Side-chain replacements in a minibinder against a PRD/PTS system IIA 2 domain protein

The target was the PRD/PTS system IIA 2 domain protein of Mycetocola reblochoni.

Target sequence: MAQLRQRLPRELFVPGFVAADRTEAIRSLGSLLIQHGIVDDGYVASAIERERLSSTLFAEGLAVPHAMGLTARRTALAVAVSPDGVRWGDDRARLVVFLAISPTDREQFQSLFDRLVELFADPTSLGRVVRSGTDYDAFLSQIEDLFDA

Starting binder sequence: SVEDILDILLYNEEYRKAAEELYPGSVPFESQYYYLKKRYLERKGKKKKLEKHIRDFYNYMKYILKKVEEKLKQ

Computed backbone of the complex, before any changes:
């Protein structure tokens, strides 16, 4: 829907993503969010520290990096699809969803997080994204229900 | 325990306010812990990586609590 496209515009969807490890991945997606005026350097640094303390890989192949304080200027997702996977600690992430949440949307964070993990805990859902990973509209259709109303 | 830390950060008003000022919107800790436990319980056989992830999450919760306590001393 229009709201979902505002939260995840095409410019924040990165298919065919490659990075050496989770720190590089978070910096890369973080730079994209900074470039679009969504977060500052502090948000990205906080996300790297949050990931270092405890991994945000909460479902097989899904990582959900985020800052310790949700202080984005506006709420948005930066999404990387990596068919070969990004080294994520002792694991691999094929889908990386960097959450940029503004203070006014903090209640949405819990709901969004839960729905993302529940959706992609199903291997069929993750496999579908990897198979169609260059198709932004296909990805949006899979996550459309995550942004109710 | 993680449960004890979550209780104080979420339901002790002084700690909750300090945590919110330091870390706005840090609320999904309970959901994150739930999904870590779910991954561990639903996988057949022993998973040392999942055990480590749960231990790291406990240490992360202790880190947050320490920062909140330091702020409350100011």

All structures and binding outcomes were computed from models of the complex rather than measured.

1. When P to M at position 24 was introduced into the starting design, predicted binding was greatly weakened. The loop proline had rested against target T71 and formed a backbone hydrogen bond with L70. Methionine only grazed target M68 and the binder shifted, suggesting that the rigid ring had held the loop in place for that bond.

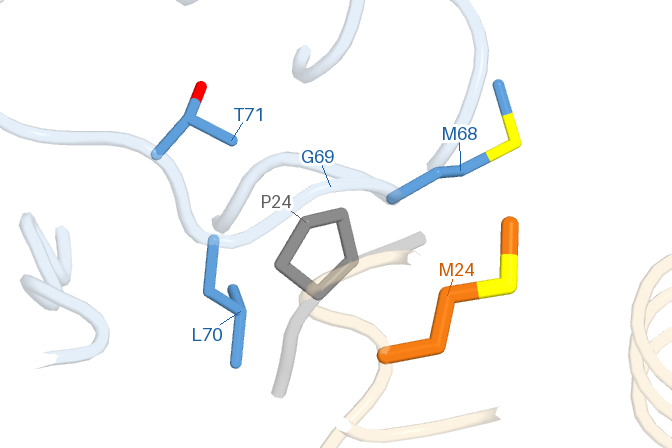
P to M at position 24 beside target M68, L70 and T71, with the old side chain gray, the new one orange and target residues blue. Here and below, any dashes link polar atoms that lie close in one sampled model; the discussion ignores those that don't recur across predictions.

2. Y to F at positions 35 and 60 was expected to weaken the complex severely. These helical tyrosines had hydrogen-bonded to target E118 and R50, respectively, and phenylalanine lacks their hydroxyl. The candidate could not be placed reliably on the target, and neither replacement could be blamed separately.

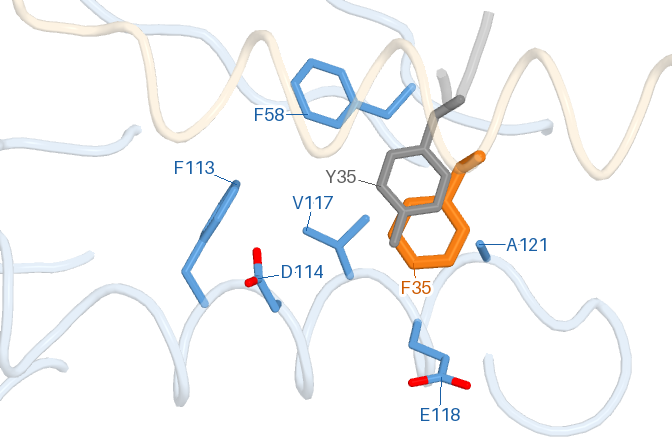
Y to F at position 35, with target F113, D114, V117 and E118.

3. With R to F at position 39 and D to A at position 56, the binder was predicted to bind about as before. F39 lay along target L57 through E60 without arginine's hydrogen bond and salt bridge, while A56 still met target S54. A new salt bridge between binder K52 and target D90 may have offset the losses. Neither replacement was kept.

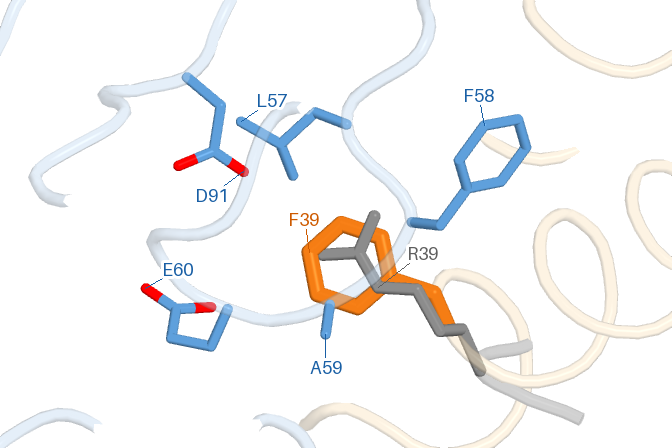
R to F at position 39, with target L57, F58, A59 and E60.

4. When Y to V at position 23 was introduced, modelled binding fell sharply. The loop tyrosine had leaned on target M68, which the shorter valine scarcely reached. The binder moved and its P24 lost the backbone bond to target L70, suggesting that the aromatic ring helped position the loop.

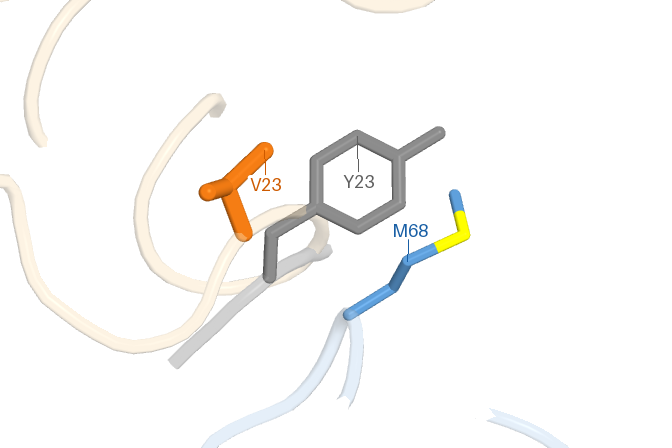
Y to V at position 23 near target M68, with the old binder superimposed on the new pose.

5. Y to N at position 23 was expected to leave the complex far weaker. Small, polar asparagine only brushed target H66, G69 and R106, and the binder again shifted and lost its bond to L70. Like valine, it probably offered too little surface to cover target M68.

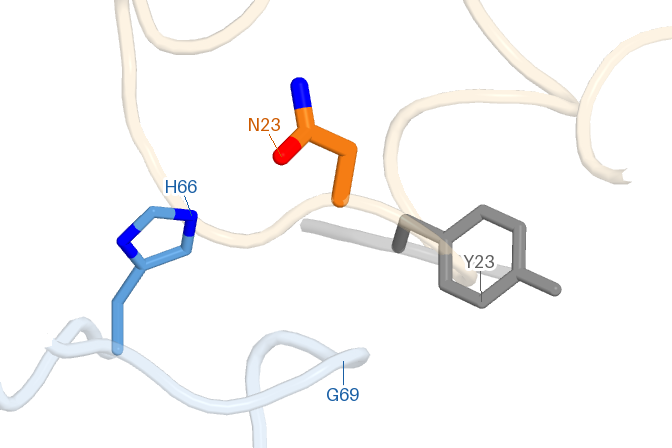
Y to N at position 23 near target H66 and G69, with the old binder superimposed on the new pose.

6. Carrying R to Y at position 43, the candidate had essentially unchanged predicted affinity and was set aside. This helix 3 arginine had made no lasting contact, and tyrosine just reached target E60. The hydrogen bond from binder S31 to target Q110 disappeared at little apparent cost.

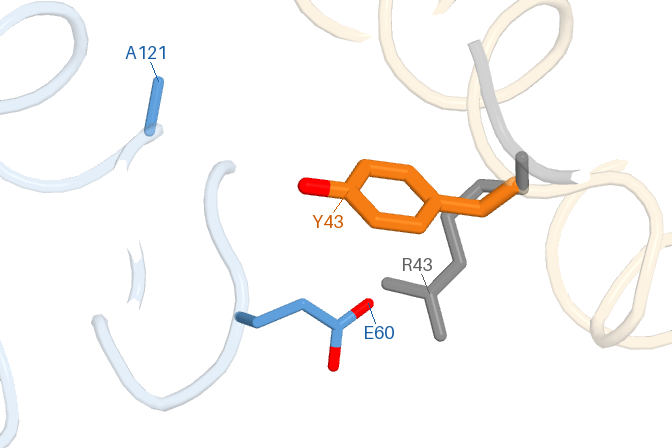
R to Y at position 43, with target E60 and A121.

7. When P to T at position 24 was introduced, computed binding was greatly weakened. Threonine preserved contact with target T71 and made a backbone hydrogen bond to R106, but the binder shifted and the bond to target L70 was lost. This again pointed to a role for proline in shaping the loop.

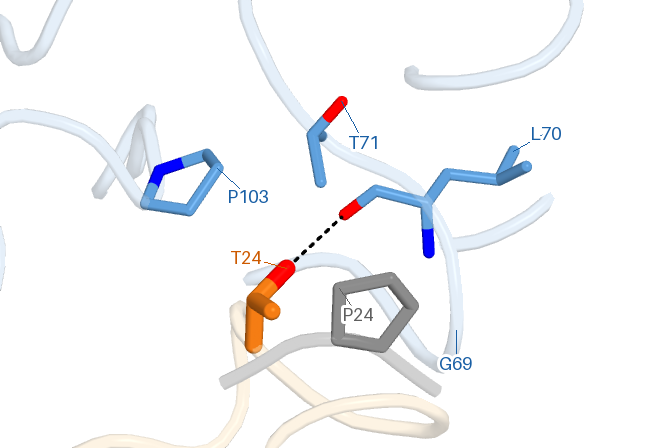
P to T at position 24, with target G69, L70, T71 and P103.

8. P to I at position 24, with I to L at position 64, was expected to weaken the complex. I24 only skimmed target M68 and R106, and position 64 in helix 4 lost its faint contact with M68. Binder Y23 left M68 and took over the backbone bond to target L70, perhaps making the loss milder than with the other proline replacements.

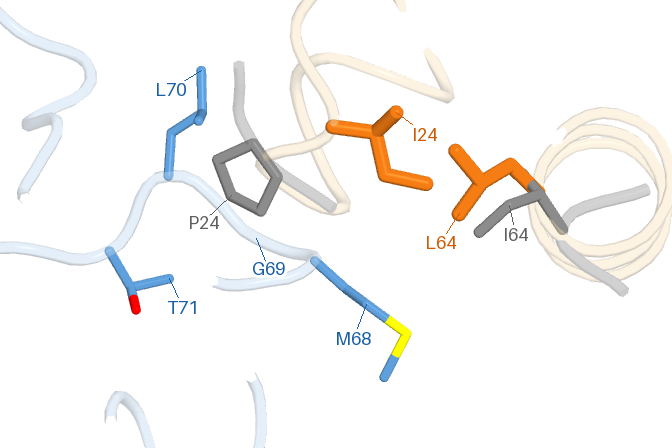
P to I at position 24 and I to L at position 64, with target M68 through T71.

9. With Y to I at position 35, the binder was predicted to bind more readily, and this became the best design so far. In helix 3, tyrosine had contacted target F113, D114, V117 and E118, hydrogen-bonding to the last. Isoleucine instead nestled against target F58, F113 and V117. A compact nonpolar group apparently suited this hydrophobic patch enough to outweigh the lost polar contacts, including the salt bridge from binder R39 to target E60.

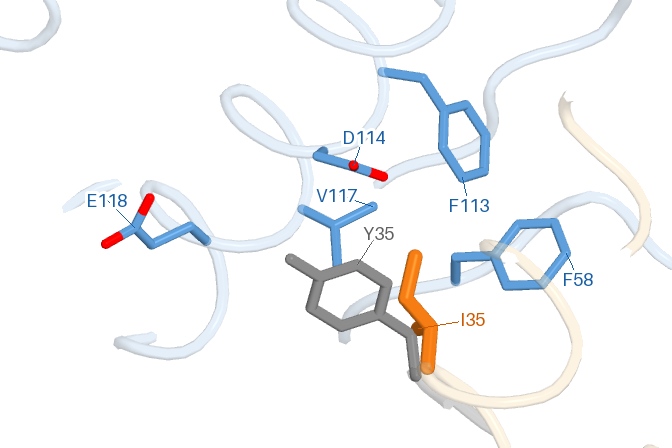
Y to I at position 35, with target F58, F113, V117 and E118.

10. When Y to F at position 23 was introduced into the I35 design, predicted binding was essentially unchanged, and tyrosine was retained. Phenylalanine covered target M68 as tyrosine had. Set beside valine and asparagine, this implied that the ring mattered and the hydroxyl was dispensable.

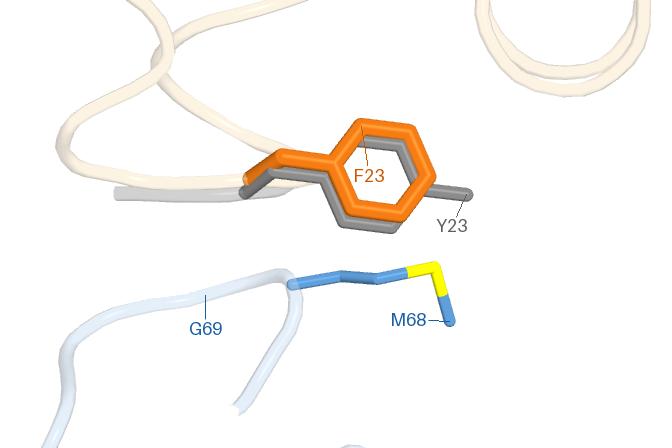
Y to F at position 23, with target M68 and G69.

11. K to N at position 66 was expected to leave the complex about as stable and was not adopted. Neither side chain at this helix 4 site engaged the target consistently, which probably explained the indifference.

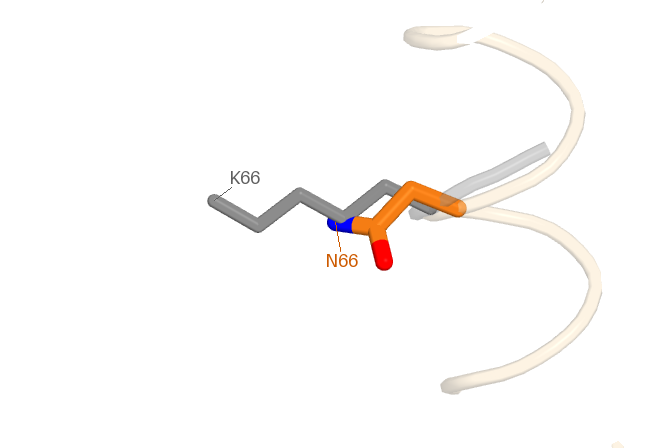
K to N at position 66, with no target residue near enough to draw.

12. Given L to I at position 36, the binder was modelled to bind as before, and leucine stayed. Both isomers reached target F58 from helix 3, so the location of the side-chain branch seemed unimportant.

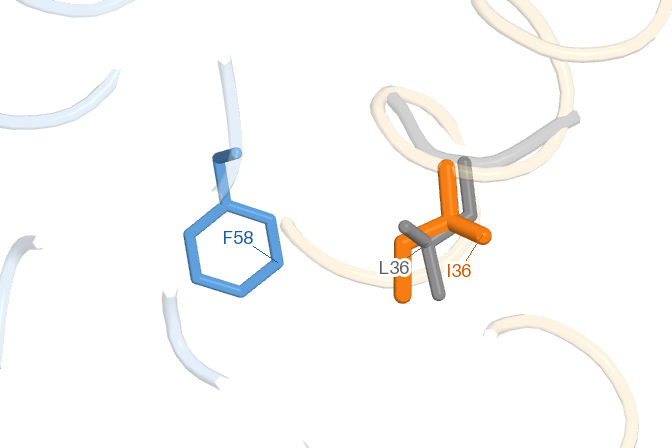
L to I at position 36, with target F58.

13. When I to M at position 35 was introduced, predicted binding was weakened. Methionine kept isoleucine's contacts with target F58, F113 and V117 but also reached D114, as tyrosine had. The shorter, branched isoleucine may have fitted the patch without crowding that acidic neighbour.

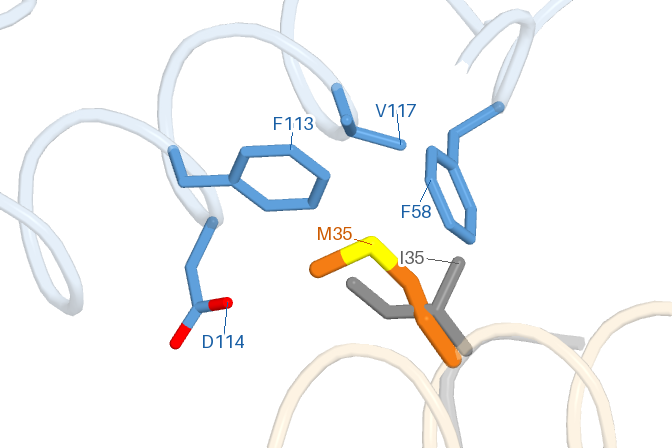
I to M at position 35, with target F58, F113, D114 and V117.

14. G to P at position 25, with L to E at position 36, was expected to strengthen the complex, and both joined I35 in the best design so far. The loop glycine had hardly met the target, whereas proline rested against its P103 and R106. E36 kept contact with target F58 but lay near the like-charged D114. The binder also repositioned, settling its F29 against target H66, L70 and L99 while giving up polar links to R106, D114 and R50. A stiffer loop may have favored this arrangement, but neither replacement was tested alone.

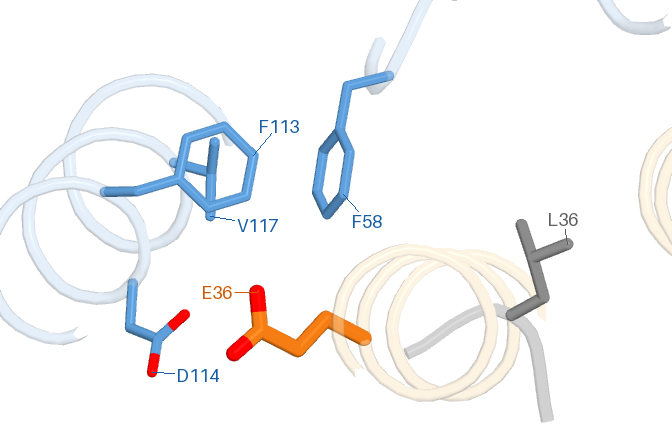
L to E at position 36 near target F58 and D114, with the old binder superimposed on the new pose.

15. With E to K at position 36, the new design was predicted to bind much as before, and glutamate remained. Lysine touched the same target residues, F58 and D114, and turned the like-charge pairing into a salt bridge. Charge therefore seemed to matter little here.

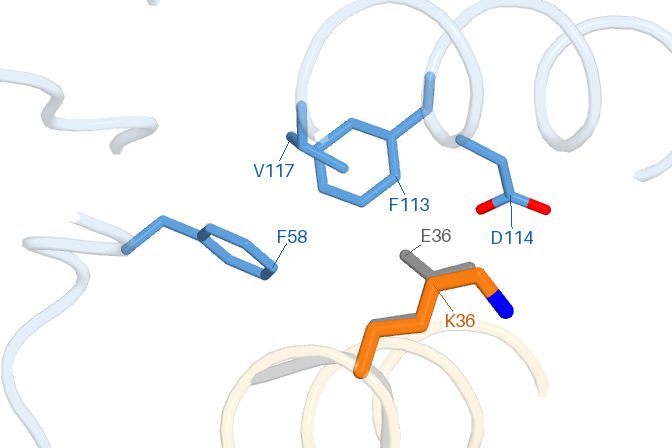
E to K at position 36, with target F58, F113, D114 and V117.

16. When F to I at position 29 and Y to V at position 60 were introduced, computed binding dropped steeply. In helix 3, F29 had sat among target H66, L70, L99, I101, R106, Q110 and F113, whereas isoleucine reached only I101. In helix 4, Y60 had hydrogen-bonded to target R50 and covered L53, S54 and M68, whereas valine kept only L53. Both sites probably needed larger side chains, although their contributions were not separated.

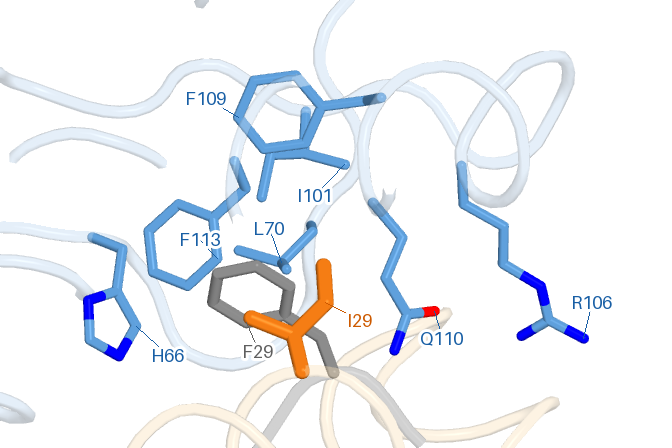
F to I at position 29, with target H66, L70, I101 and F113.

17. S to V at position 26, with Y to Q at position 60, was expected to weaken the complex greatly. At the start of helix 3, valine touched target M68 and L70 but could not reproduce serine's hydrogen bond to the M68 backbone. Glutamine merely grazed target R50 and L53, losing tyrosine's broad contact and hydrogen bond. Either loss, or both, could have been responsible.

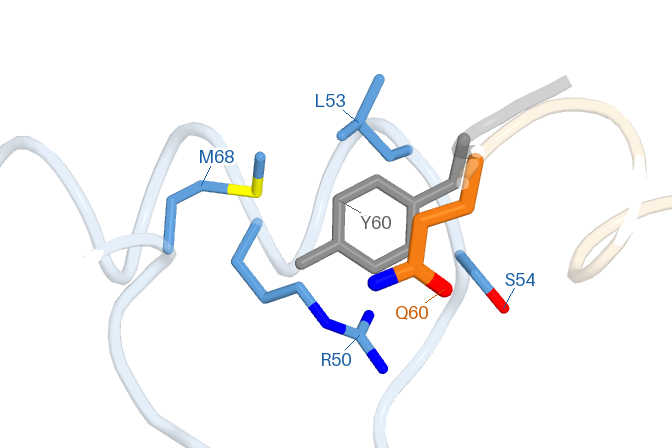
Y to Q at position 60, with target R50, L53, S54 and M68.

The best design overall was candidate 14, carrying G to P at position 25, Y to I at position 35 and L to E at position 36. Its interface was modelled with confidence, and its predicted binding was far better than that of the starting design.

Final binder sequence: SVEDILDILLYNEEYRKAAEELYPPSVPFESQYYIEKKRYLERKGKKKKLEKHIRDFYNYMKYILKKVEEKLKQ

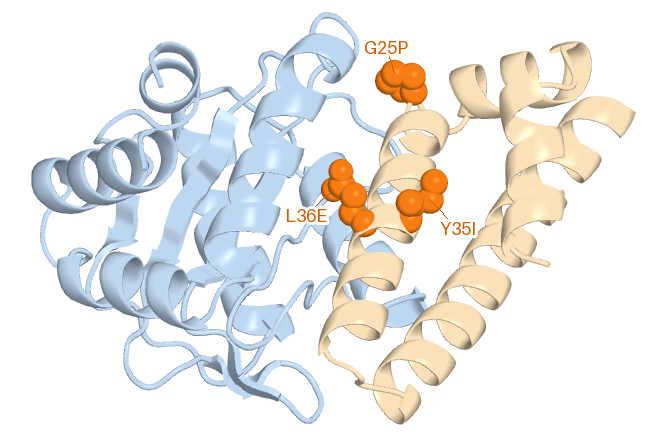
The final complex, with the target pale blue, the binder pale orange and side chains that differ from the start as orange spheres.

The predictions favored a binder loop with an aromatic ring at position 23 against target M68 and a proline at 24 bonded through its backbone to target L70. Proline at 25, beside target P103 and R106, was favored together with E36. In helix 3, the preferred design placed a small hydrogen-bonding serine at 26 by the target M68 backbone and a large phenylalanine at 29 among target H66, L70, I101 and F113, while binder Y33 and K37 bonded to the target backbone around S55. In helix 4, tyrosine at 60 offered both a ring and a hydrogen bond to the target surface around R50. Support for positions 26, 29 and 60 came only from paired replacements, and 33 and 37 were never varied.

Compact, hydrophobic isoleucine was preferred at 35 before the binder repositioned, although it was not among the final contacts. Position 36 accepted either charge, and the replacements at 39, 43, 56 and 66 made little difference in the earlier pose. The predictions argued against replacing P24, putting small side chains at 23, or stripping away the aromatic bulk and hydrogen bonds supplied by S26, F29 and Y60.